# Shaping an antibody Fv against a fungal exonuclease domain

The starting design is an antibody Fv, made of heavy (HC) and light (LC) variable domains. Its target is an exonuclease domain-containing protein from Agaricomycetes, of which the sequence shown may be a single domain.

Target: MEPRPLDWAAGPLVWVDCEMTGLDPRTDKILEIAVLITNGDLELVDGGISYIIRTDKEVLDKMGDWCQTTHGASGLTEACIESPYTKDFVQQQVLSYIKKWIPKERLGVLAGNSVHMDRMFLAQEMPDILEHLHYR

Starting design: VH: QVQLVQSGAEVKKPGASVKVSCKGSGYTFTIFEIHWVRQAPGQRLEWIGEIYPGDGDTKYNQKFKGRVTLTVDISASTAYMELSSLRSEDTAVYYCARDTSSIPFDIWGQGTLVTVSS VL: DVVMTQSPLSLPVTPGEPASISCRSSQSYFEYFTNRHFNWYLQKPGQSPQLLIYGASIRFSGVPDRFSGSGSGTDFTLKISRVEAEDVGVYYCMQGGFGTYTFGQGTKVEIK

Backbone model:
Amino acid sequence: MEPRPLDWAAGPLVWVDCEMTGLDPRTDKILEIAVLITNGDLELVDGGISYIIRTDKEVLDKMGDWCQTTHGASGLTEACIESPYTKDFVQQQVLSYIKKWIPKERLGVLAGNSVHMDRMFLAQEMPDILEHLHYR
Amino acid sequence: QVQLVQSGAEVKKPGASVKVSCKGSGYTFTIFEIHWVRQAPGQRLEWIGEIYPGDGDTKYNQKFKGRVTLTVDISASTAYMELSSLRSEDTAVYYCARDTSSIPFDIWGQGTLVTVSS
Amino acid sequence: DVVMTQSPLSLPVTPGEPASISCRSSQSYFEYFTNRHFNWYLQKPGQSPQLLIYGASIRFSGVPDRFSGSGSGTDFTLKISRVEAEDVGVYYCMQGGFGTYTFGQGTKVEIK
């Protein structure tokens, strides 16, 4: 069966989780983004999507010690160097995924554990995603 | 040095309210959420809620909704938790904790014992 | 609501021996999100909790390498390769994600 878009009554939620080069949304960059979509009852629409964003070694080498340790241990640093996906490509793919399930503008609500931090990074680096979502 | 320092112990009667403070230092207070967690004697840790100091946005554990209010004073780098209509089962140590997007609850306050007894 | 179930609840150990603590989550929404938001804390007697492991397997700064975390989906494990006297206390798993934070019951580790 083809996927059916979520409407207002379903209460669609767009769950986002980002990894970054640091904690300052003004100067740090998104390295990885994962997205899940649920209705208001937390029922998943599918398995979600994720992308690791191509990031130059010079940027990764400037990360603080904590980030270099954490992302090195997880394998994210090397994956960013090897990724074929630019930030703009990833934004378009994530936006297309969100529109597949939530085609109506301003309907999906951004969600996450520390969503304020992720929202600030999205506003800086992937604003088209936020423009599609509900302002709350 | 990043730290969270909480106000001192409180003794309250049932029906009263208590307000616990949590002062952050050593980091930019407005960019990370402050969470509140309690631990009744011999019990597990229990999440109460969170506040984002940048805009005052709050989320509450539904168990406490209607009785708990989280606020911040940005100029004092201080978060507050007020719990009203106290009952004896609210006797617990109350902690604040900082949440970064990657490392949840990396820094905890020292805890504030609130005792509710008649 | 997510329920976190730890086993065992009490773990007497002999110094120098290994210890293992299990934690099961009642829900797994997507392995990526679940693992990224799964954490272990230690509360030593009379102290605040302290972070040991975040992201299921990453040791927090200053945590000795005798501590390791593993698991995915709904089943997670904390191991101590050689227990030391300073490791006594109550160990808690915690799962964040989806707007809430849930702790397990705790596992009391003590020297027998």

Residues are numbered sequentially along each chain, rather than by an antibody scheme. All structures are computed, as is every judgment that binding rises, falls or holds; nothing is measured.

The first LC binding loop, CDR-L1, lies across the target's strands. LC F33 rests on a largely hydrophobic patch around target W15, A34 and L36, while LC R36 forms salt bridges with an acidic cluster, target D17, E19 and E32. The CDR-L3 backbone hydrogen-bonds to target N113. The HC meets target S114, H116 and M117 and also reaches L23 and W66.

Each variant is built on the template, the best design so far. Initially, that is the starting design.

## LC F30N and LC F33W

LC F30 lies against target L36 and G47, and LC F33 covers target W15 to D17 and A34 to L36. According to the prediction, this variant binds better than the starting design, and it becomes the template.

LC N30 keeps its neighbours and adds a hydrogen bond to the target's G47 backbone. LC W33 covers nearly the same patch as before. The new bond, the broader ring or both may explain the gain.

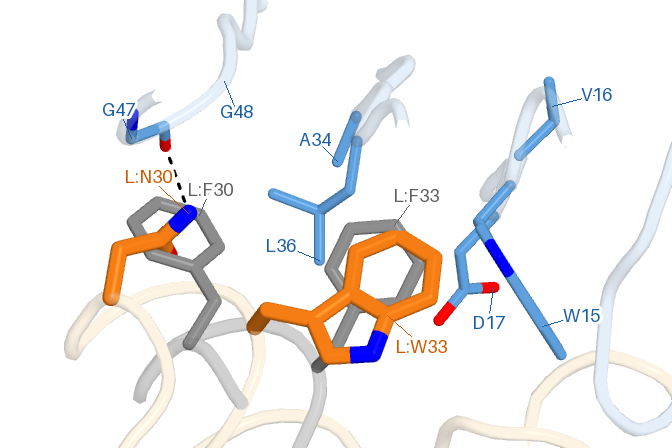
LC F30N and F33W near target W15, D17, A34, L36 and G47, with old side chains in gray, new ones in orange and target residues in blue. These views use one predicted model apiece and draw its polar contacts as dashes; the text follows the consensus of the predictions, so the two can differ.

## LC W33F and LC G99L

LC W33 sits on the strand patch, and LC G99 bonds to target N113 through its backbone. Following these changes, the binder is predicted to bind more weakly, so the template stays.

LC F33 touches only target A34 to L36. LC L99 trades the backbone bond for contact with target W15, T38 and L44. Since LC F33 reaches target W15 in the starting design, the leucine may be displacing it here.

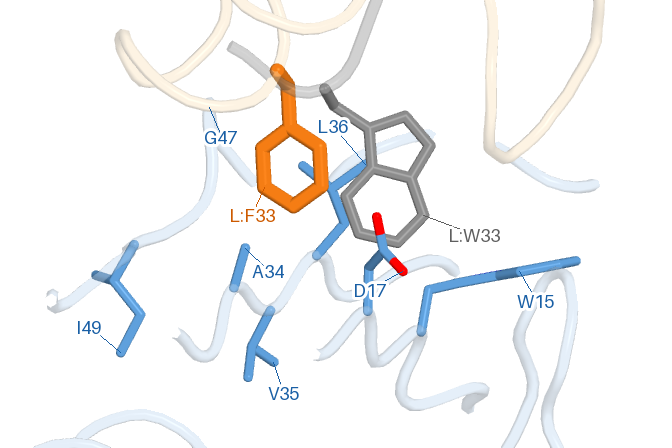
LC W33F beside target W15, D17, A34, V35 and L36.

## LC H37Y

LC H37 touches target D17 and hydrogen-bonds to it. H37Y is worth a look because it impairs predicted binding; it is not kept.

The tyrosine only grazes target D17 and N113, and both LC Y32 and LC R36 lose their polar links to target E32. The larger ring probably unsettles the loop over the acidic cluster.

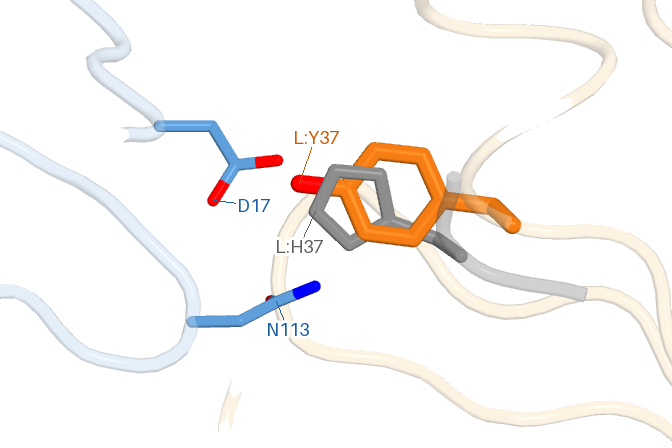
LC H37Y beside target D17 and N113.

## HC I31P and LC Y32F

HC I31 touches target M117. LC Y32 hydrogen-bonds to target E32 and also lies against A34 and S50. In the prediction, the variant binds about as well as the template, which stays.

HC P31 scarcely reaches target M117, and LC F32 keeps only target S50. The lost contacts appear to contribute little.

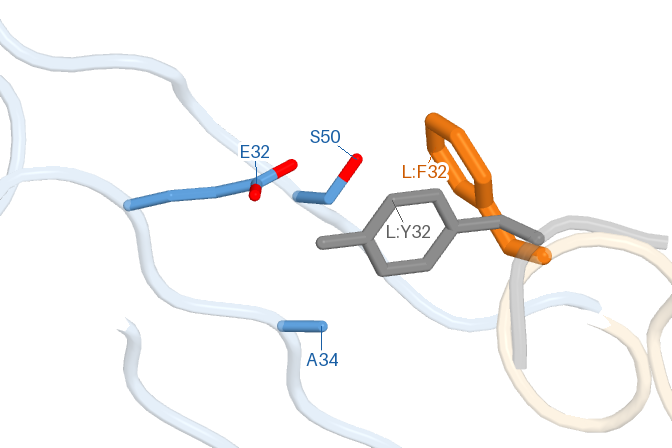
LC Y32F beside target E32, A34 and S50.

## LC F98L

LC F98 rests on target W15 and L36, with a backbone hydrogen bond to target N113. Following F98L, modelled binding is stronger, and the change joins the template.

The leucine retains only target W15, so the contacts do not explain the gain. A smaller hydrophobic side chain may simply fit with less strain.

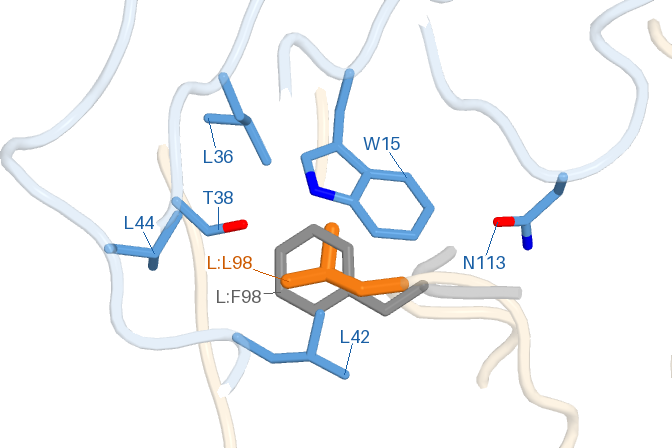
LC F98L among target W15, L36, T38, L44 and N113.

## LC W33V and LC Y101L

LC W33 covers the strand patch, while LC Y101 touches and hydrogen-bonds to target N113. This pair deserves attention because it greatly impairs predicted binding. Both changes are dropped.

No reliable bound arrangement emerges, leaving no new contacts to interpret. Losing two aromatic rings plausibly removes important support, though their shares cannot be separated here.

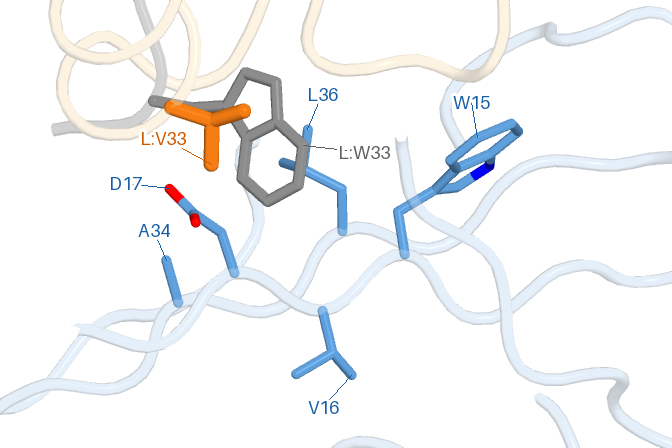
LC W33V with target W15, V16, D17, A34 and L36.

## LC W33L

Here only LC W33 changes, at its seat on target W15, V16, D17, A34 and L36. According to the prediction, the W33L variant binds far worse than the template, and it is discarded.

Again the Fv cannot be placed with confidence. Hydrophobicity alone seems insufficient: this patch probably needs a broad, flat ring that spans both strands.

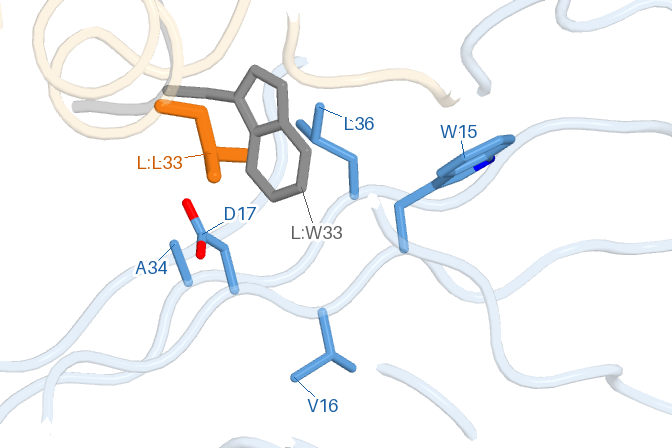
LC W33L with target W15, V16, D17, A34 and L36.

## LC Y32R

In the current template, LC Y32 only brushes target E32 and S50. Following Y32R, the binder is expected to bind more strongly, and the arginine is carried forward.

LC R32 forms salt bridges with target D17 and E32 and lies against A34. A long, positively charged side chain likely complements the acidic cluster better than a neutral ring.

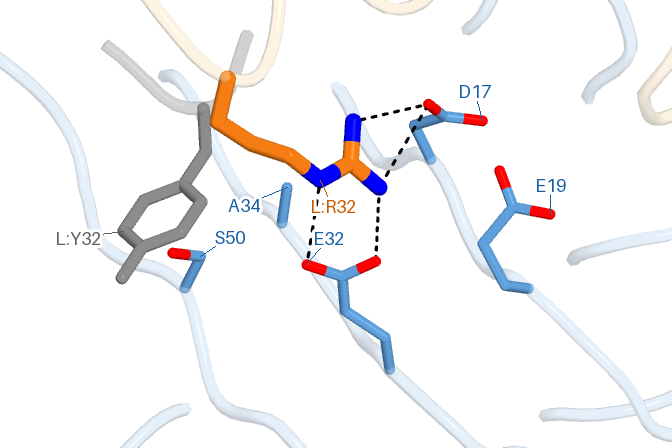
LC Y32R near target D17, E19, E32, A34 and S50.

## HC E33Y and LC Y54F

HC E33 hydrogen-bonds to target H116. LC Y54, a framework residue, touches and hydrogen-bonds to target T70. The pair merits a look because it improves computed binding, and both changes enter the template.

HC Y33 lies against target S114 and H116, bonding to H116 and the V115 backbone. LC F54 gives up its hydrogen bond but contacts both target W66 and T70. Better packing at either site, or removal of a negative charge, could be responsible.

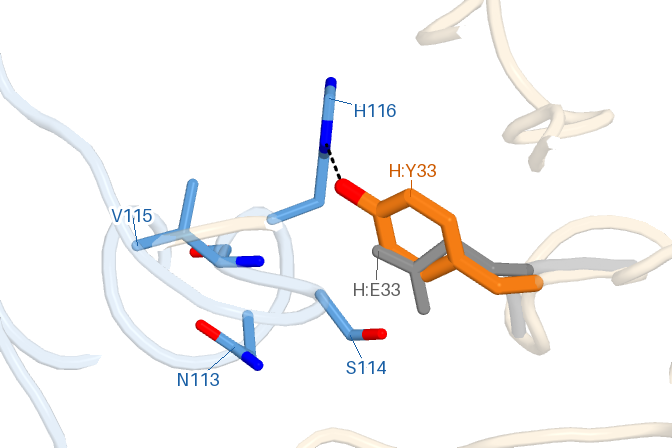
HC E33Y beside target N113, S114, V115 and H116.

## HC S102R

HC S102 hardly reaches target E19. The S102R variant is predicted to bind much like the template and is not adopted.

The arginine gains a salt bridge to target E19 and contact with W66. The cost of desolvating and ordering a flexible side chain may cancel the benefit, especially as LC R36 already pairs with that glutamate.

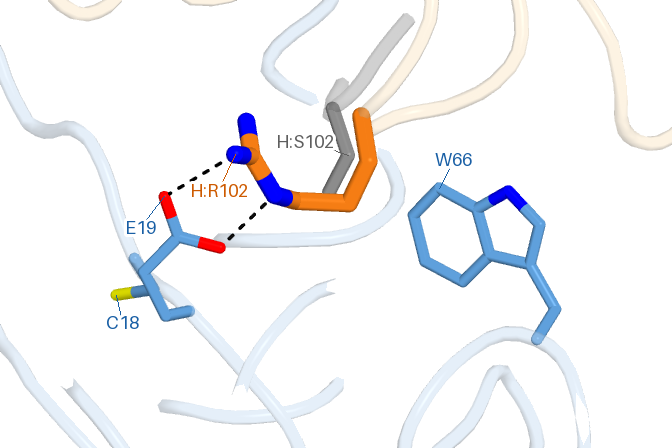
HC S102R near target C18, E19 and W66.

## HC I103F

HC I103 leans on target W66. Following I103F, predicted binding is weaker, so the isoleucine stays.

The phenylalanine meets the same tryptophan, and the contacts offer no clear explanation. The compact, branched shape may suit the space better.

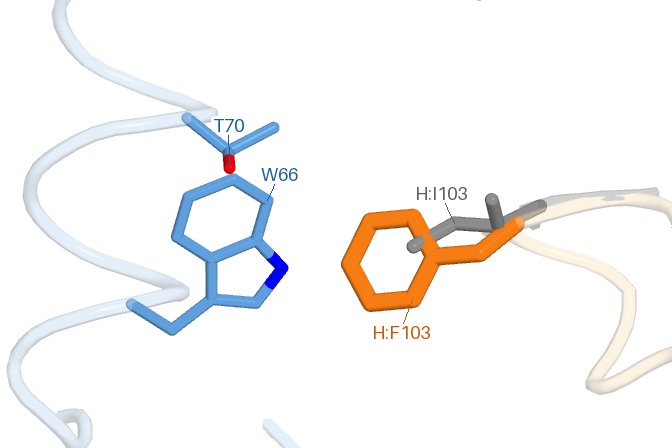
HC I103F beside target W66 and T70.

## HC Y52F and LC G96K

HC Y52 lies against target H116, and LC G96 just grazes target N113. These changes are of interest because they impair modelled binding; neither is kept.

HC F52 still meets target H116. LC K96 now presses on target N113, while LC H37 loses its contact there. Crowding by the lysine is plausible, but the missing tyrosine hydroxyl may also matter.

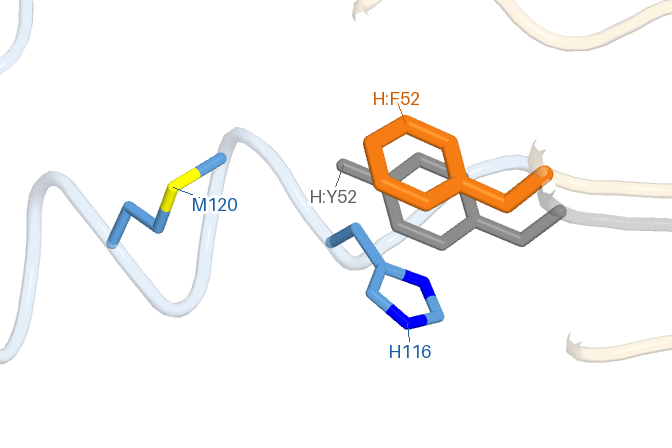
HC Y52F beside target H116 and M120.

## HC S101T

HC S101 sits loosely among target D17, M20, N113, S114, M117 and D118. According to the prediction, the S101T variant binds about the same as the template, which is retained.

The threonine settles against target M117, but one extra methyl group apparently adds too little to matter.

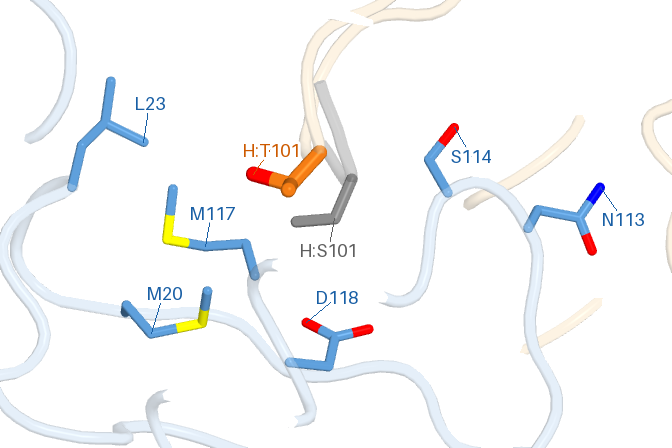
HC S101T among target M20, N113, S114, M117 and D118.

## LC Y101A

LC Y101 rests against target N113. Following Y101A, the binder is predicted to bind far more weakly, and the tyrosine stays.

The alanine makes no lasting target contact. Elsewhere, LC F54 loses target W66 and LC I58 loses target T70. The ring may therefore brace the wider interface as well as cover the asparagine.

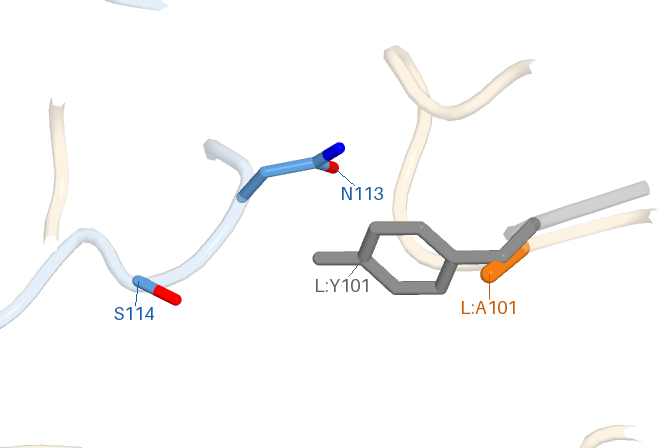
LC Y101A beside target N113 and S114.

## HC Y33T

HC Y33 engages target S114 to H116 through packing and hydrogen bonds. Y33T is worth a look because it hardly moves predicted binding. The template keeps its tyrosine.

The threonine only skims target S114, but HC D57 gains a hydrogen bond to target H116, and HC S102 gains one to target E19. These may compensate, or the tyrosine's contacts may be worth less than they appear.

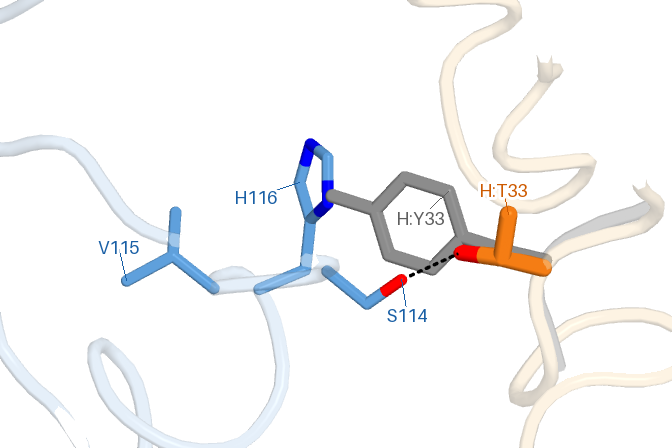
HC Y33T beside target S114, V115 and H116.

## HC Y33L and LC G99W

HC Y33 meets target S114 to H116, and LC G99 makes its backbone bond to target N113. In the prediction, this variant binds far worse than the template, so it is set aside.

HC L33 makes only glancing contacts. LC W99 keeps the backbone bond, adds a bond to the target's G112 backbone and reaches target L13, W15 and A111. However, LC H37 and LC G97 both lose their hold on target N113. Since HC position 33 tolerates threonine, the bulky tryptophan is the likelier cause, although neither change is tested alone.

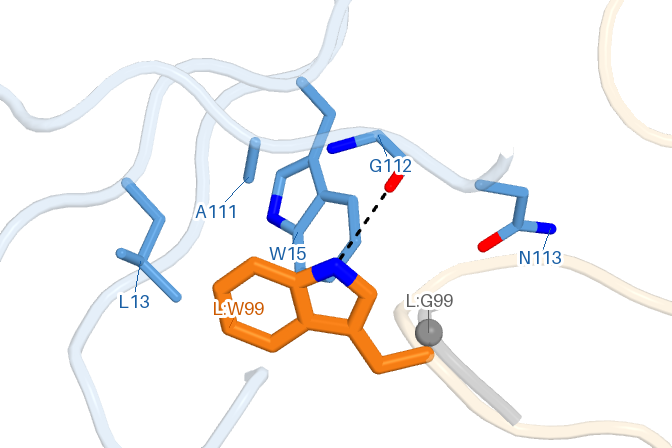
LC G99W among target L13, W15, A111, G112 and N113.

## The final design

The best design overall carries LC F30N, Y32R, F33W, Y54F and F98L together with HC E33Y. It is predicted to bind far better than the starting design, and its interface is modelled with confidence.

Final design: VH: QVQLVQSGAEVKKPGASVKVSCKGSGYTFTIFYIHWVRQAPGQRLEWIGEIYPGDGDTKYNQKFKGRVTLTVDISASTAYMELSSLRSEDTAVYYCARDTSSIPFDIWGQGTLVTVSS VL: DVVMTQSPLSLPVTPGEPASISCRSSQSYNERWTNRHFNWYLQKPGQSPQLLIFGASIRFSGVPDRFSGSGSGTDFTLKISRVEAEDVGVYYCMQGGLGTYTFGQGTKVEIK

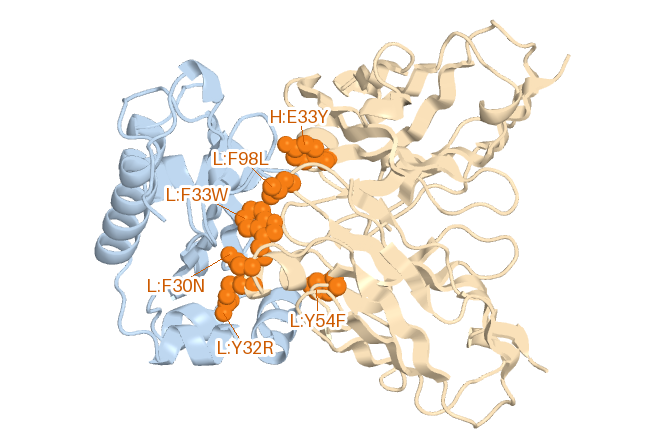
The whole final complex, with the target in pale blue, the binder in pale orange and side chains that differ from the start as orange spheres.

## What this target wants from a binder

The predictions favor an interface anchored by two LC aromatics: LC W33 on the target's strand patch and LC Y101 against target N113. They also favor positive charge facing the acidic cluster, supplied by LC R32 alongside LC R36, and leucine over phenylalanine at LC position 98, next to target W15.

LC N30, LC F54 and HC Y33 belong to favorable pairs, so their individual value is uncertain. HC positions 33, 101 and 102 allow some variation with little effect on predicted binding.

The predictions argue against small or aliphatic replacements for the aromatic anchors, and against enlarging LC H37 or HC I103. The glycines at LC 96 and 99 also look best preserved, though that evidence comes only from paired changes. Around target N113 especially, the models favor keeping the existing fit over adding bulk to gain contacts.